User: How does an antibody grip a site made largely of loops, where prolines and aromatic rings lie among backbone polar groups and arginines? My target is a DM13 domain-containing protein from Gemmatimonas.

Target: MRLIRSIGTLALGVVAACSNAEPPMAPNATPVAPDGSLPNGTGVTASFTRTGYNVTGTATLVIDKGVAQLDFSPDFTIASTPGPFVYLNTDANPNRGQPLRVAALRARTGAQRYTFQVPAGVRYTHVIIWCDPFNVGMAQAVIPPTS

Starting antibody Fv: VH: EVQLVESGGGLIQPGGSLRLSCVVSGFTDGPYYMSWIRQAPGKGLEWVSVIFHNGITSYADSVKGRFTISRDSSQNTLYLQMNSLRAEDTAVYYCARDDEDPYAWGQGTLVTVSS VL: DIQMTQSPSPLSASVGDRVTITCQASQDIGSYLNWYQQKPGKAPKLLIHDASTLEAGVPSRFSGSGSGTDFTFTISSLQPEDIATYYCQQLQSSSLTFGGGTKVEIK

Backbone model:
């Protein structure tokens, strides 16, 4: 039986980045919908572009019933940096906007999947890969708006 | 093929200053991030400093306030300005670009701080 | 700063032996750990990044495992050319500290 945790305050990661402050973490559950299913719906796909480091591949984001599924494409690659971390945000910089700390980057190459709870009422516009220990941008995928 | 060549090492008295250079060649784009690492004779590796493409830097506590990492505008040359040198700064200093090339470390330059 | 403790140091083994080196971090570093080989008189060479991913061209007898605070580097069958000192390095914090090294020698 999976435990689903909803923490609505994770979107408040606007604390000043005076070295040691971090945005709130996404709930660390393996989130599913209440009936045990993964998020269902039309995914939005965007290409990764560099904000500081070479990257290839795409991100596909599905959000349904407060749960997100984020997939990187099989051709995903990213240059090596210390401590790479994945965010969703409403801004390109996770020290601004409404950042959601998803997880440490699982692999520098290949397909990977992240499943996590998201706060209600946030329209995420960026998937961000960030060099956390040094507060340096690596890459992003800008999610196009849906009409 | 990426190559890194350090220079500027030598013998210096305590309290003195040296500037190390690392010339990077053979790459098709700029460095992602670059580091200085040192190794005292007969001892292990010690990370010294890092600089990122956007100018963000970090330093080991042992050198903070005395050493400054920088690079030129072309990003082909990395520098380490070393001030207020101490005997414990004696080491071979390596520059490194540690991302895609197993040979992206230089061969090192020796700094000896001795009276 | 995160302290990295390697063991054993030094290590003697025979050709063909399985060699195991451990690295322990003073704090959780996830999987952000590199392993380097330094042969006598040479600059270090990256063998493994992200705890377990072999660099291109690195022989398959080398492997790494672990996450969090405890990490293991293994040579499945020691060869004469593997005489070197091996270092771990954590890449989780703003201070990219190395372990103290493990010198591997042939008996």
């Amino acid at each position: 039986m999976r435990l689903i945790r909803s923490i609505g305050t994770l979107a408040l990661g606007v604390v000043a980045a005076c070295s040691n402050a971090e945005p709130p973490m996404a709930p660390n559950a393996t989130p599913v919908a209440p009936d045990g299913s993964l998020p269902n719906g039309t995914g939005v796909t965007a290409s990764f572009t560099r904000t500081g480091y070479n990257v290839t591949g795409t991100a596909t984001l599905v959000i349904d019933k407060g749960v997100a599924q984020l997939d990187f494409s099989p051709d995903f690659t990213i240059a090596s940096t210390p401590g790479p971390f994945v965010y969703l945000n409403t801004d390109a910089n996770p020290n601004r906007g409404q950042p959601l700390r998803v997880a440490a980057l699982r692999a520098r190459t290949g397909a990977q999947r992240y499943t996590f709870q998201v706060p209600a009422g946030v329209r995420y516009t960026h998937v961000i890969i960030w060099c956390d220990p040094f507060n340096v941008g690596m890459a992003q995928a800008v999610i196009p708006p849906t009409s | 093929e990426v190559q890194l060549v350090e220079s500027g090492g030598g013998l210096i008295q305590p309290g003195g200053s040296l500037r190390l250079s690392c010339v990077v060649s053979g790459f098709t784009d700029g460095p992602y991030y670059m580091s200085w690492i040192r190794q005292a004779p007969g001892k292990g590796l010690e990370w010294v400093s890092v600089i990122f493409h956007n100018g963000i830097t970090s330093y080991a506590d042992s050198v903070k306030g005395r050493f400054t990492i920088s690079r030129d505008s072309s990003q082909n040359t990395l520098y380490l300005q070393m001030n207020s040198l101490r005997a414990e700064d004696t080491a071979v200093y390596y520059c490194a670009r540690d991302d895609e090339d197993p040979y992206a470390w230089g061969q090192g330059t020796l700094v000896t701080v001795s009276s | 700063d995160i302290q990295m403790t390697q063991s054993p140091s030094p290590l003697s083994a025979s050709v063909g032996d399985r060699v195991t080196i451990t690295c322990q971090a003073s704090q959780d570093i996830g999987s952000y750990l590199n392993w380097y080989q330094q042969k006598p008189g040479k600059a270090p060479k990256l063998l493994i990044h992200d705890a377990s991913t072999l660099e291109a061209g690195v022989p398959s007898r080398f492997s790494g495992s672990g996450s969090g605070t405890d990490f293991t580097f293994t040579i499945s069958s020691l060869q004469p050319e593997d005489i070197a000192t091996y270092y771990c390095q954590q890449l989780q914090s703003s201070s990219l500290t190395f372990g103290g090294g493990t010198k591997v020698e042939i008996k």

Reply: It has to cover the nonpolar surface without leaving buried polar groups unpaired. The structures and binding effects I describe may be plausible, but all are computed rather than measured. HC and LC mark the binder's heavy and light chains, each numbered sequentially; unprefixed residues are the target's.

User: Should I worry about HC E100Y with LC Y32F/S94N? HC E100 grazes A79, LC Y32 meets P84 and hydrogen-bonds to the L105 backbone, and LC S94 touches P133 and F134.

Reply: No, predicted binding improves, making this variant the current lead. In a shifted pose, LC F32 covers G83, P84, F85 and A104, LC N94 keeps F134, and HC Y100 has no stable partner. HC Y33 gains Y53, and LC H49 replaces LC D50 in packing against R108. Broader nonpolar contact may outweigh the lost hydrogen bond, but no swap is isolated.

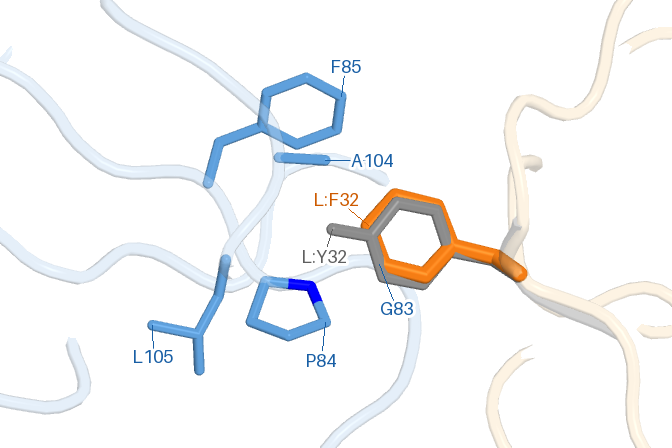
LC Y32F beside P84, F85 and L105, with the old side chain gray, the new one orange and target residues blue. Dashes in these pictures mark polar contacts in a single prediction; the text follows the consensus of the predictions, so the two can differ.

User: HC V50 rests against F134. What would you anticipate from HC V50L?

Reply: A decline in predicted binding. Leucine still reaches F134, but the pose changes, perhaps to accommodate its extra length.

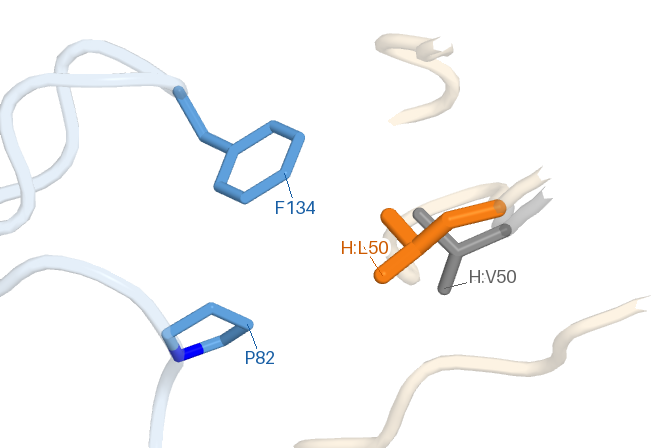
HC V50L beside P82 and F134.

User: Does HC D99A with LC N94T/L96M raise, lower or preserve binding? HC D99 brushes A79 and S80, LC N94 touches F134, and LC L96 meets P82 and F134.

Reply: It lowers predicted binding sharply. No reliable pose emerges, so contacts cannot tell us which swap is responsible.

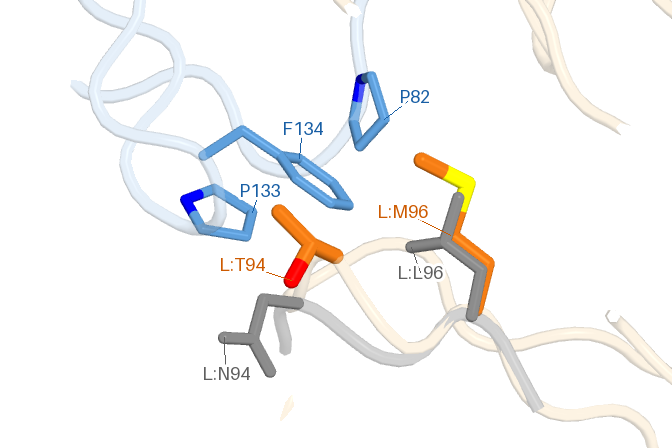
LC N94T/L96M overlaid on the earlier pose, near P82 and F134.

User: HC S58 also borders F134. What's the outcome of HC S58L?

Reply: A large predicted reduction, with no dependable placement of the antibody. The space beside F134 may be too tight for leucine.

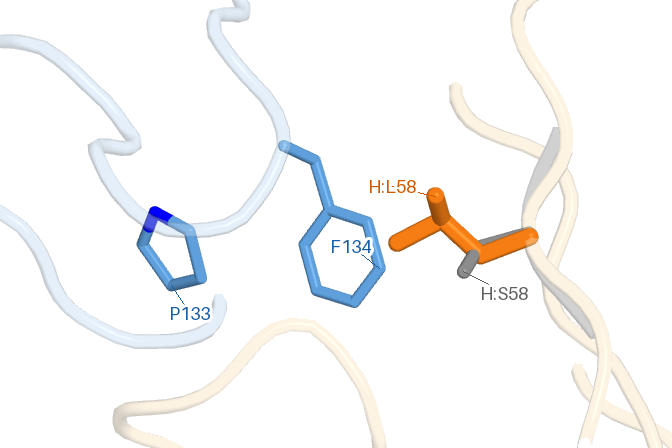
HC S58L overlaid on the earlier pose, near P133 and F134.

User: Is HC F52Y with LC D28E/L91F likely to hurt? HC F52 contacts P82, C131, F134 and V136. LC D28 has no regular partner, while LC L91 touches P82 and forms a backbone hydrogen bond with G83.

Reply: Yes, it is predicted to hurt badly, leaving the pose uncertain. Either enlarged side chain near P82 could crowd the interface.

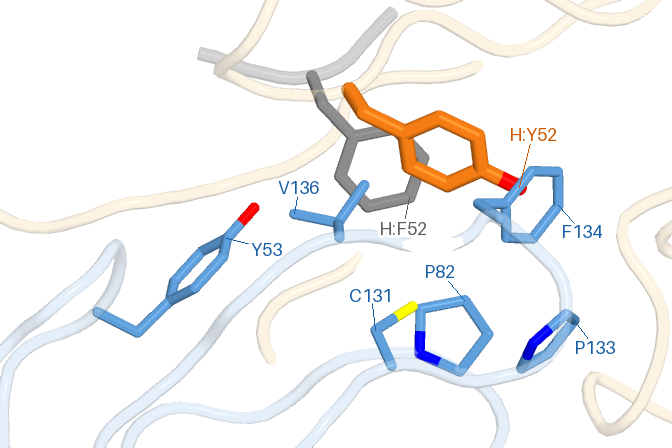
HC F52Y overlaid on the earlier pose, among P82, C131, F134 and V136.

User: Should I be concerned about changing that same ring alone, with HC F52H?

Reply: Yes, binding is expected to worsen greatly, and no trustworthy pose appears. Smaller, more polar histidine probably suits this hydrophobic patch poorly.

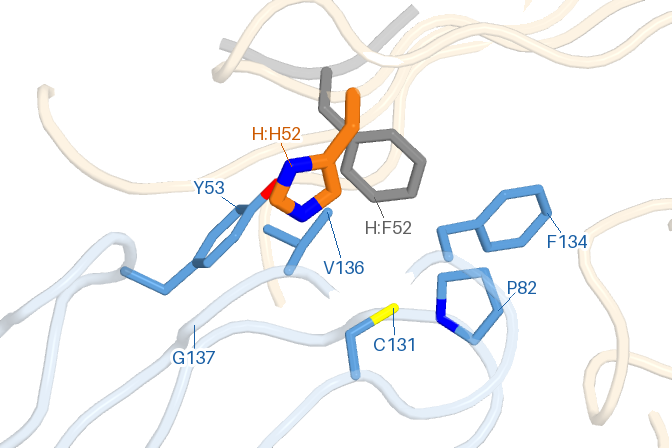
HC F52H overlaid on the earlier pose, among P82, C131, F134 and V136.

User: LC F32 covers G83, P84, F85 and A104. What do you expect from LC F32S?

Reply: A steep decline in modelled binding. Serine only skims G83, apparently too short to replace the ring's packing.

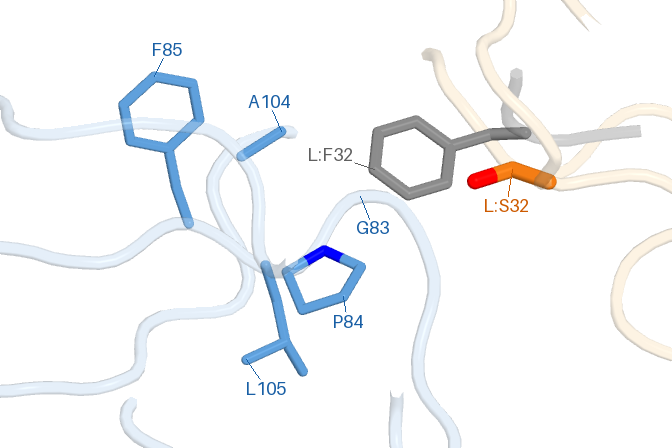
LC F32S beside G83, P84, F85 and A104.

User: Which way does HC Y33R/D99E/P102L move binding? HC Y33 lies against Y53, T81 and P82, HC D99 grazes A79 and S80, and HC P102 makes no lasting contact.

Reply: Far down, by prediction, with no settled pose. Trading a packed ring for a charge is a plausible cause, though the other swaps may contribute.

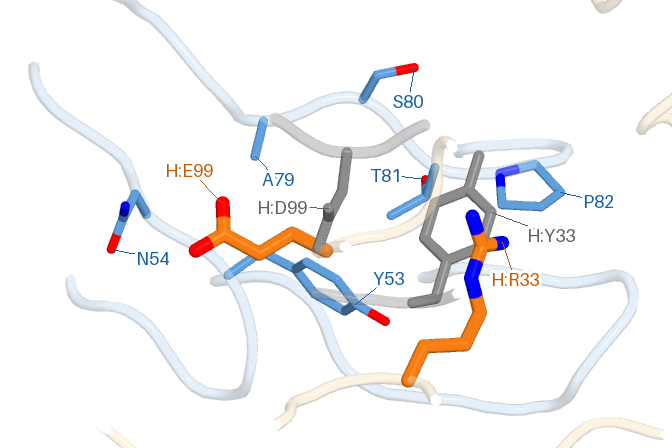
HC Y33R/D99E near Y53, S80, T81 and P82.

User: HC P31 touches R50 and G52. What comes of HC P31L?

Reply: No meaningful predicted shift, so the current lead stays. Leucine touches the same residues, suggesting that extra hydrophobic bulk adds little here.

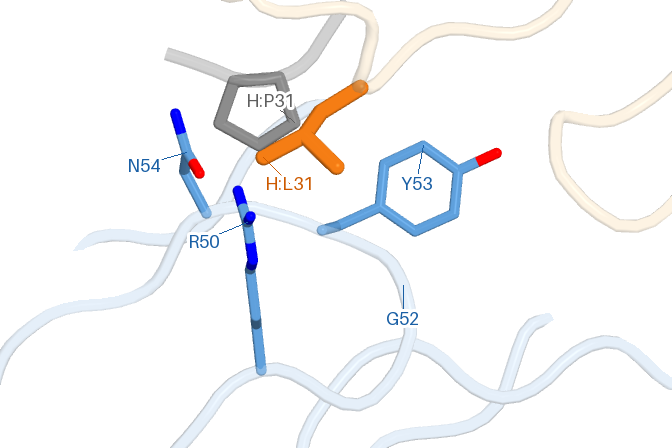
HC P31L beside R50 and G52.

User: Would LC F32L, replacing the ring over G83, P84, F85 and A104, harm the interaction?

Reply: Yes, predicted binding falls heavily. Leucine keeps G83 and P84 but misses F85 and A104. The pose shifts, adding contacts at P133 and F134 while separating HC P31 from R50 and HC Y33 from Y53 and T81. Hydrophobicity alone seems insufficient without the ring's reach.

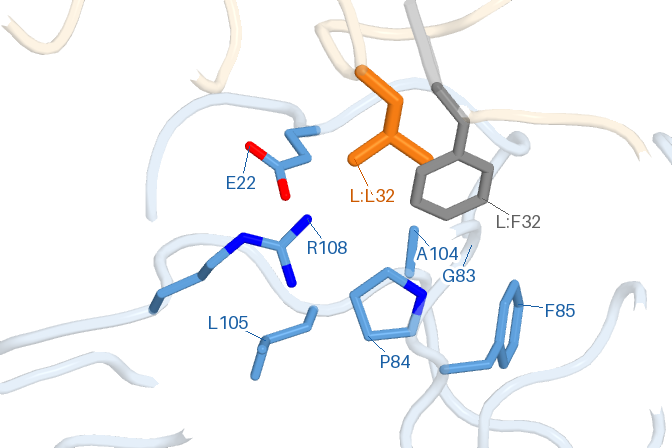
LC F32L beside G83, P84, F85 and A104.

User: Should I worry about HC P31N, at the proline against R50 and G52?

Reply: No, it is predicted to enhance binding and becomes the current lead. Asparagine hydrogen-bonds to the G52 backbone and meets Y53, which HC Y33 releases. HC Y100 now touches S80 and hydrogen-bonds to R108. The amide may help by donating a bond that neither proline's nor leucine's side chain can offer.

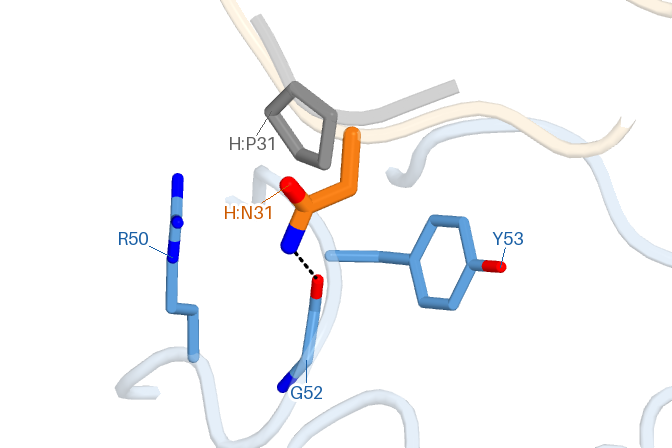
HC P31N beside R50, G52 and Y53.

User: LC L91 sits against P82 and bonds to G83, backbone to backbone. What would you anticipate from LC L91I?

Reply: Weaker predicted binding. Both interactions survive, the pose shifts, and LC N94 gains P133. These contacts don't explain the decline.

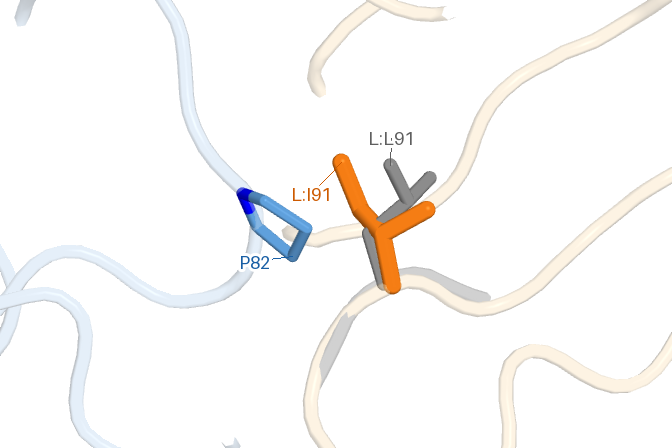
LC L91I beside P82.

User: Does HC S58I, at the serine bordering F134, raise, lower or preserve binding?

Reply: It lowers computed binding greatly and leaves the pose unresolved. Together with the leucine result, that suggests little room here.

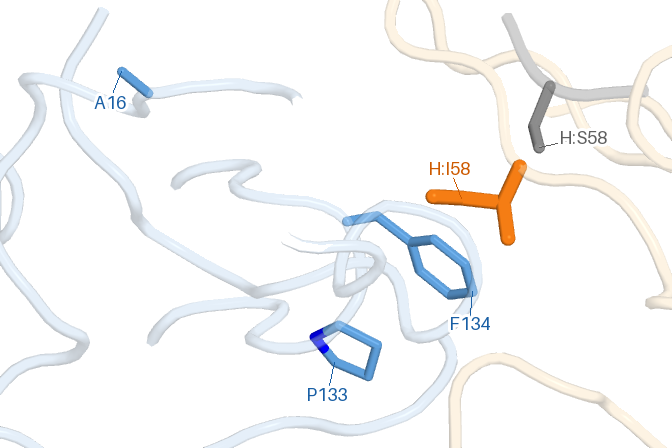
HC S58I near P133 and F134.

User: LC G30 has no consistent target contact. What's the outcome of LC G30Y?

Reply: A predicted improvement, carried forward as the current lead. Tyrosine reaches F85 and A104, probably extending the nonpolar surface that LC F32 already covers.

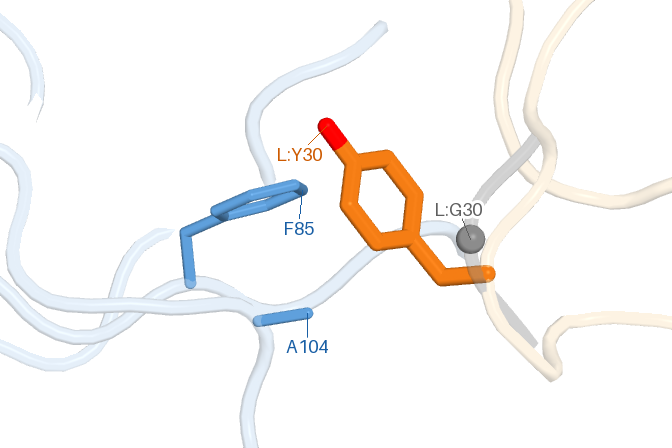
LC G30Y beside F85 and A104.

User: Is HC Y33K/Y59W with LC Y30Q likely to hurt? HC Y33 contacts T81 and P82, HC Y59 has no stable partner, and LC Y30 meets F85 and A104.

Reply: Yes, severely in the prediction, which yields no reliable pose. Losing both contacting rings could explain it, but the effects cannot be separated.

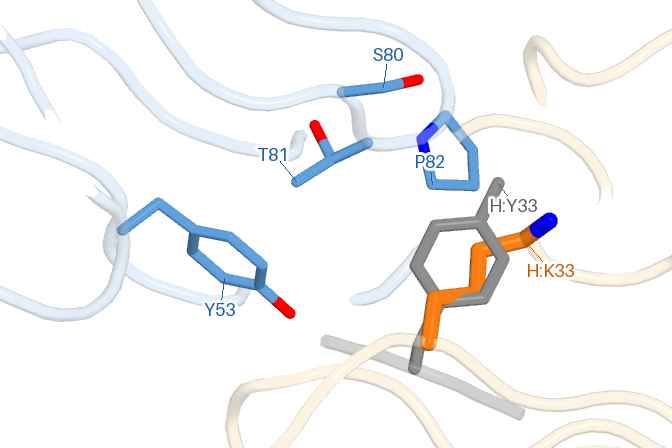
HC Y33K overlaid on the earlier pose, near Y53, T81 and P82.

User: Should HC F52L/S58P/Y103R concern me? HC F52 spans P82, C131, F134 and V136, HC S58 touches F134, and HC Y103 makes no persistent contact.

Reply: Yes, expected binding is much worse. HC L52 retains F134 and V136 but loses P82 and C131, HC P58 still meets F134, and HC R103 finds no partner. Poorer coverage by leucine is a possible cause, though it isn't tested alone.

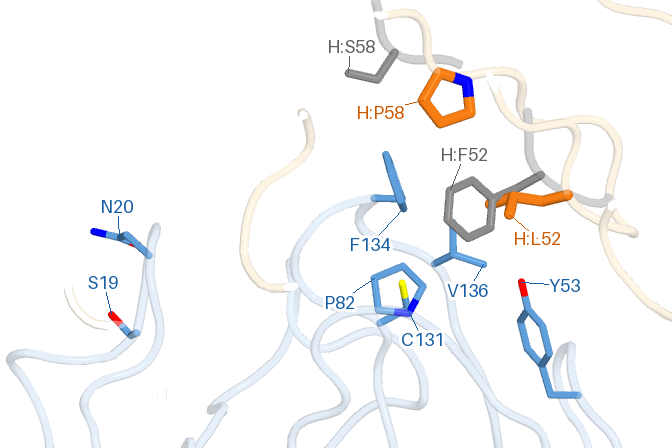
HC F52L/S58P among P82, C131, F134 and V136.

User: What do you expect from LC Y30M/F32V/L91S? Both rings contact F85 and A104, LC F32 also covers G83 and P84, and LC L91 engages P82 and G83.

Reply: A large predicted decline, without a credible pose. Shrinking these side chains together probably removes too much packing.

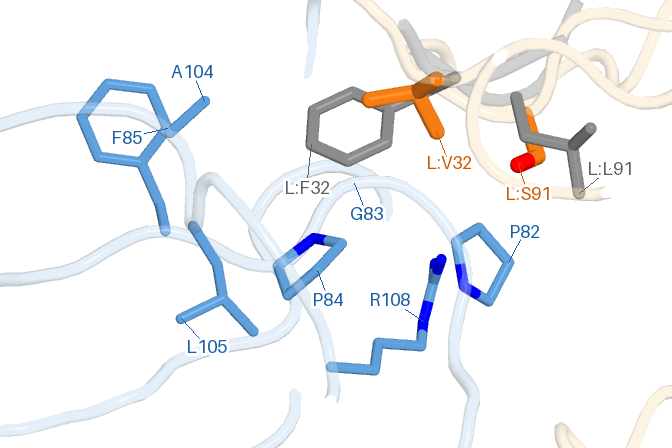
LC F32V/L91S near P82, G83, P84, F85 and A104.

User: Which design is best overall?

Reply: The one carrying HC P31N/E100Y and LC G30Y/Y32F/S94N. It is predicted to bind far better than the start, and its interface is modelled with confidence.

Final design: VH: EVQLVESGGGLIQPGGSLRLSCVVSGFTDGNYYMSWIRQAPGKGLEWVSVIFHNGITSYADSVKGRFTISRDSSQNTLYLQMNSLRAEDTAVYYCARDDYDPYAWGQGTLVTVSS VL: DIQMTQSPSPLSASVGDRVTITCQASQDIYSFLNWYQQKPGKAPKLLIHDASTLEAGVPSRFSGSGSGTDFTFTISSLQPEDIATYYCQQLQSNSLTFGGGTKVEIK

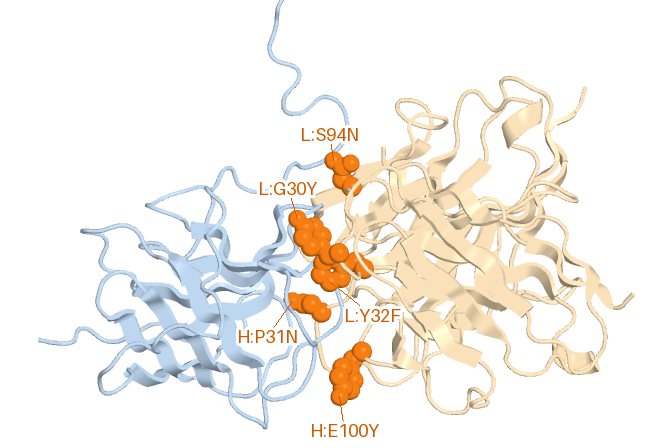
The final complex, with the target pale blue, the binder pale orange and side chains changed from the start as orange spheres.

User: So what does this target want from a binder?

Reply: The predictions favor a closely fitted hydrophobic center around P82 and F134: phenylalanine at HC 52, valine at HC 50, small serine at HC 58 and leucine at LC 91. HC Y33 and LC L96 pack there too, though neither is changed alone. Alongside, they favor aromatic rings at LC 30 and LC 32 to reach F85 and A104.

Among polar contacts, they favor asparagine at HC 31, bonding to the G52 backbone. The final model also has hydrogen bonds from HC H53 to Y53 and from the HC D29 backbone to N54, plus a salt bridge between LC D50 and R108, all untested by swaps.

They argue against extra bulk at HC 50 or HC 58, histidine at HC 52, smaller nonaromatic residues at LC 32, and even a change of branching at LC 91.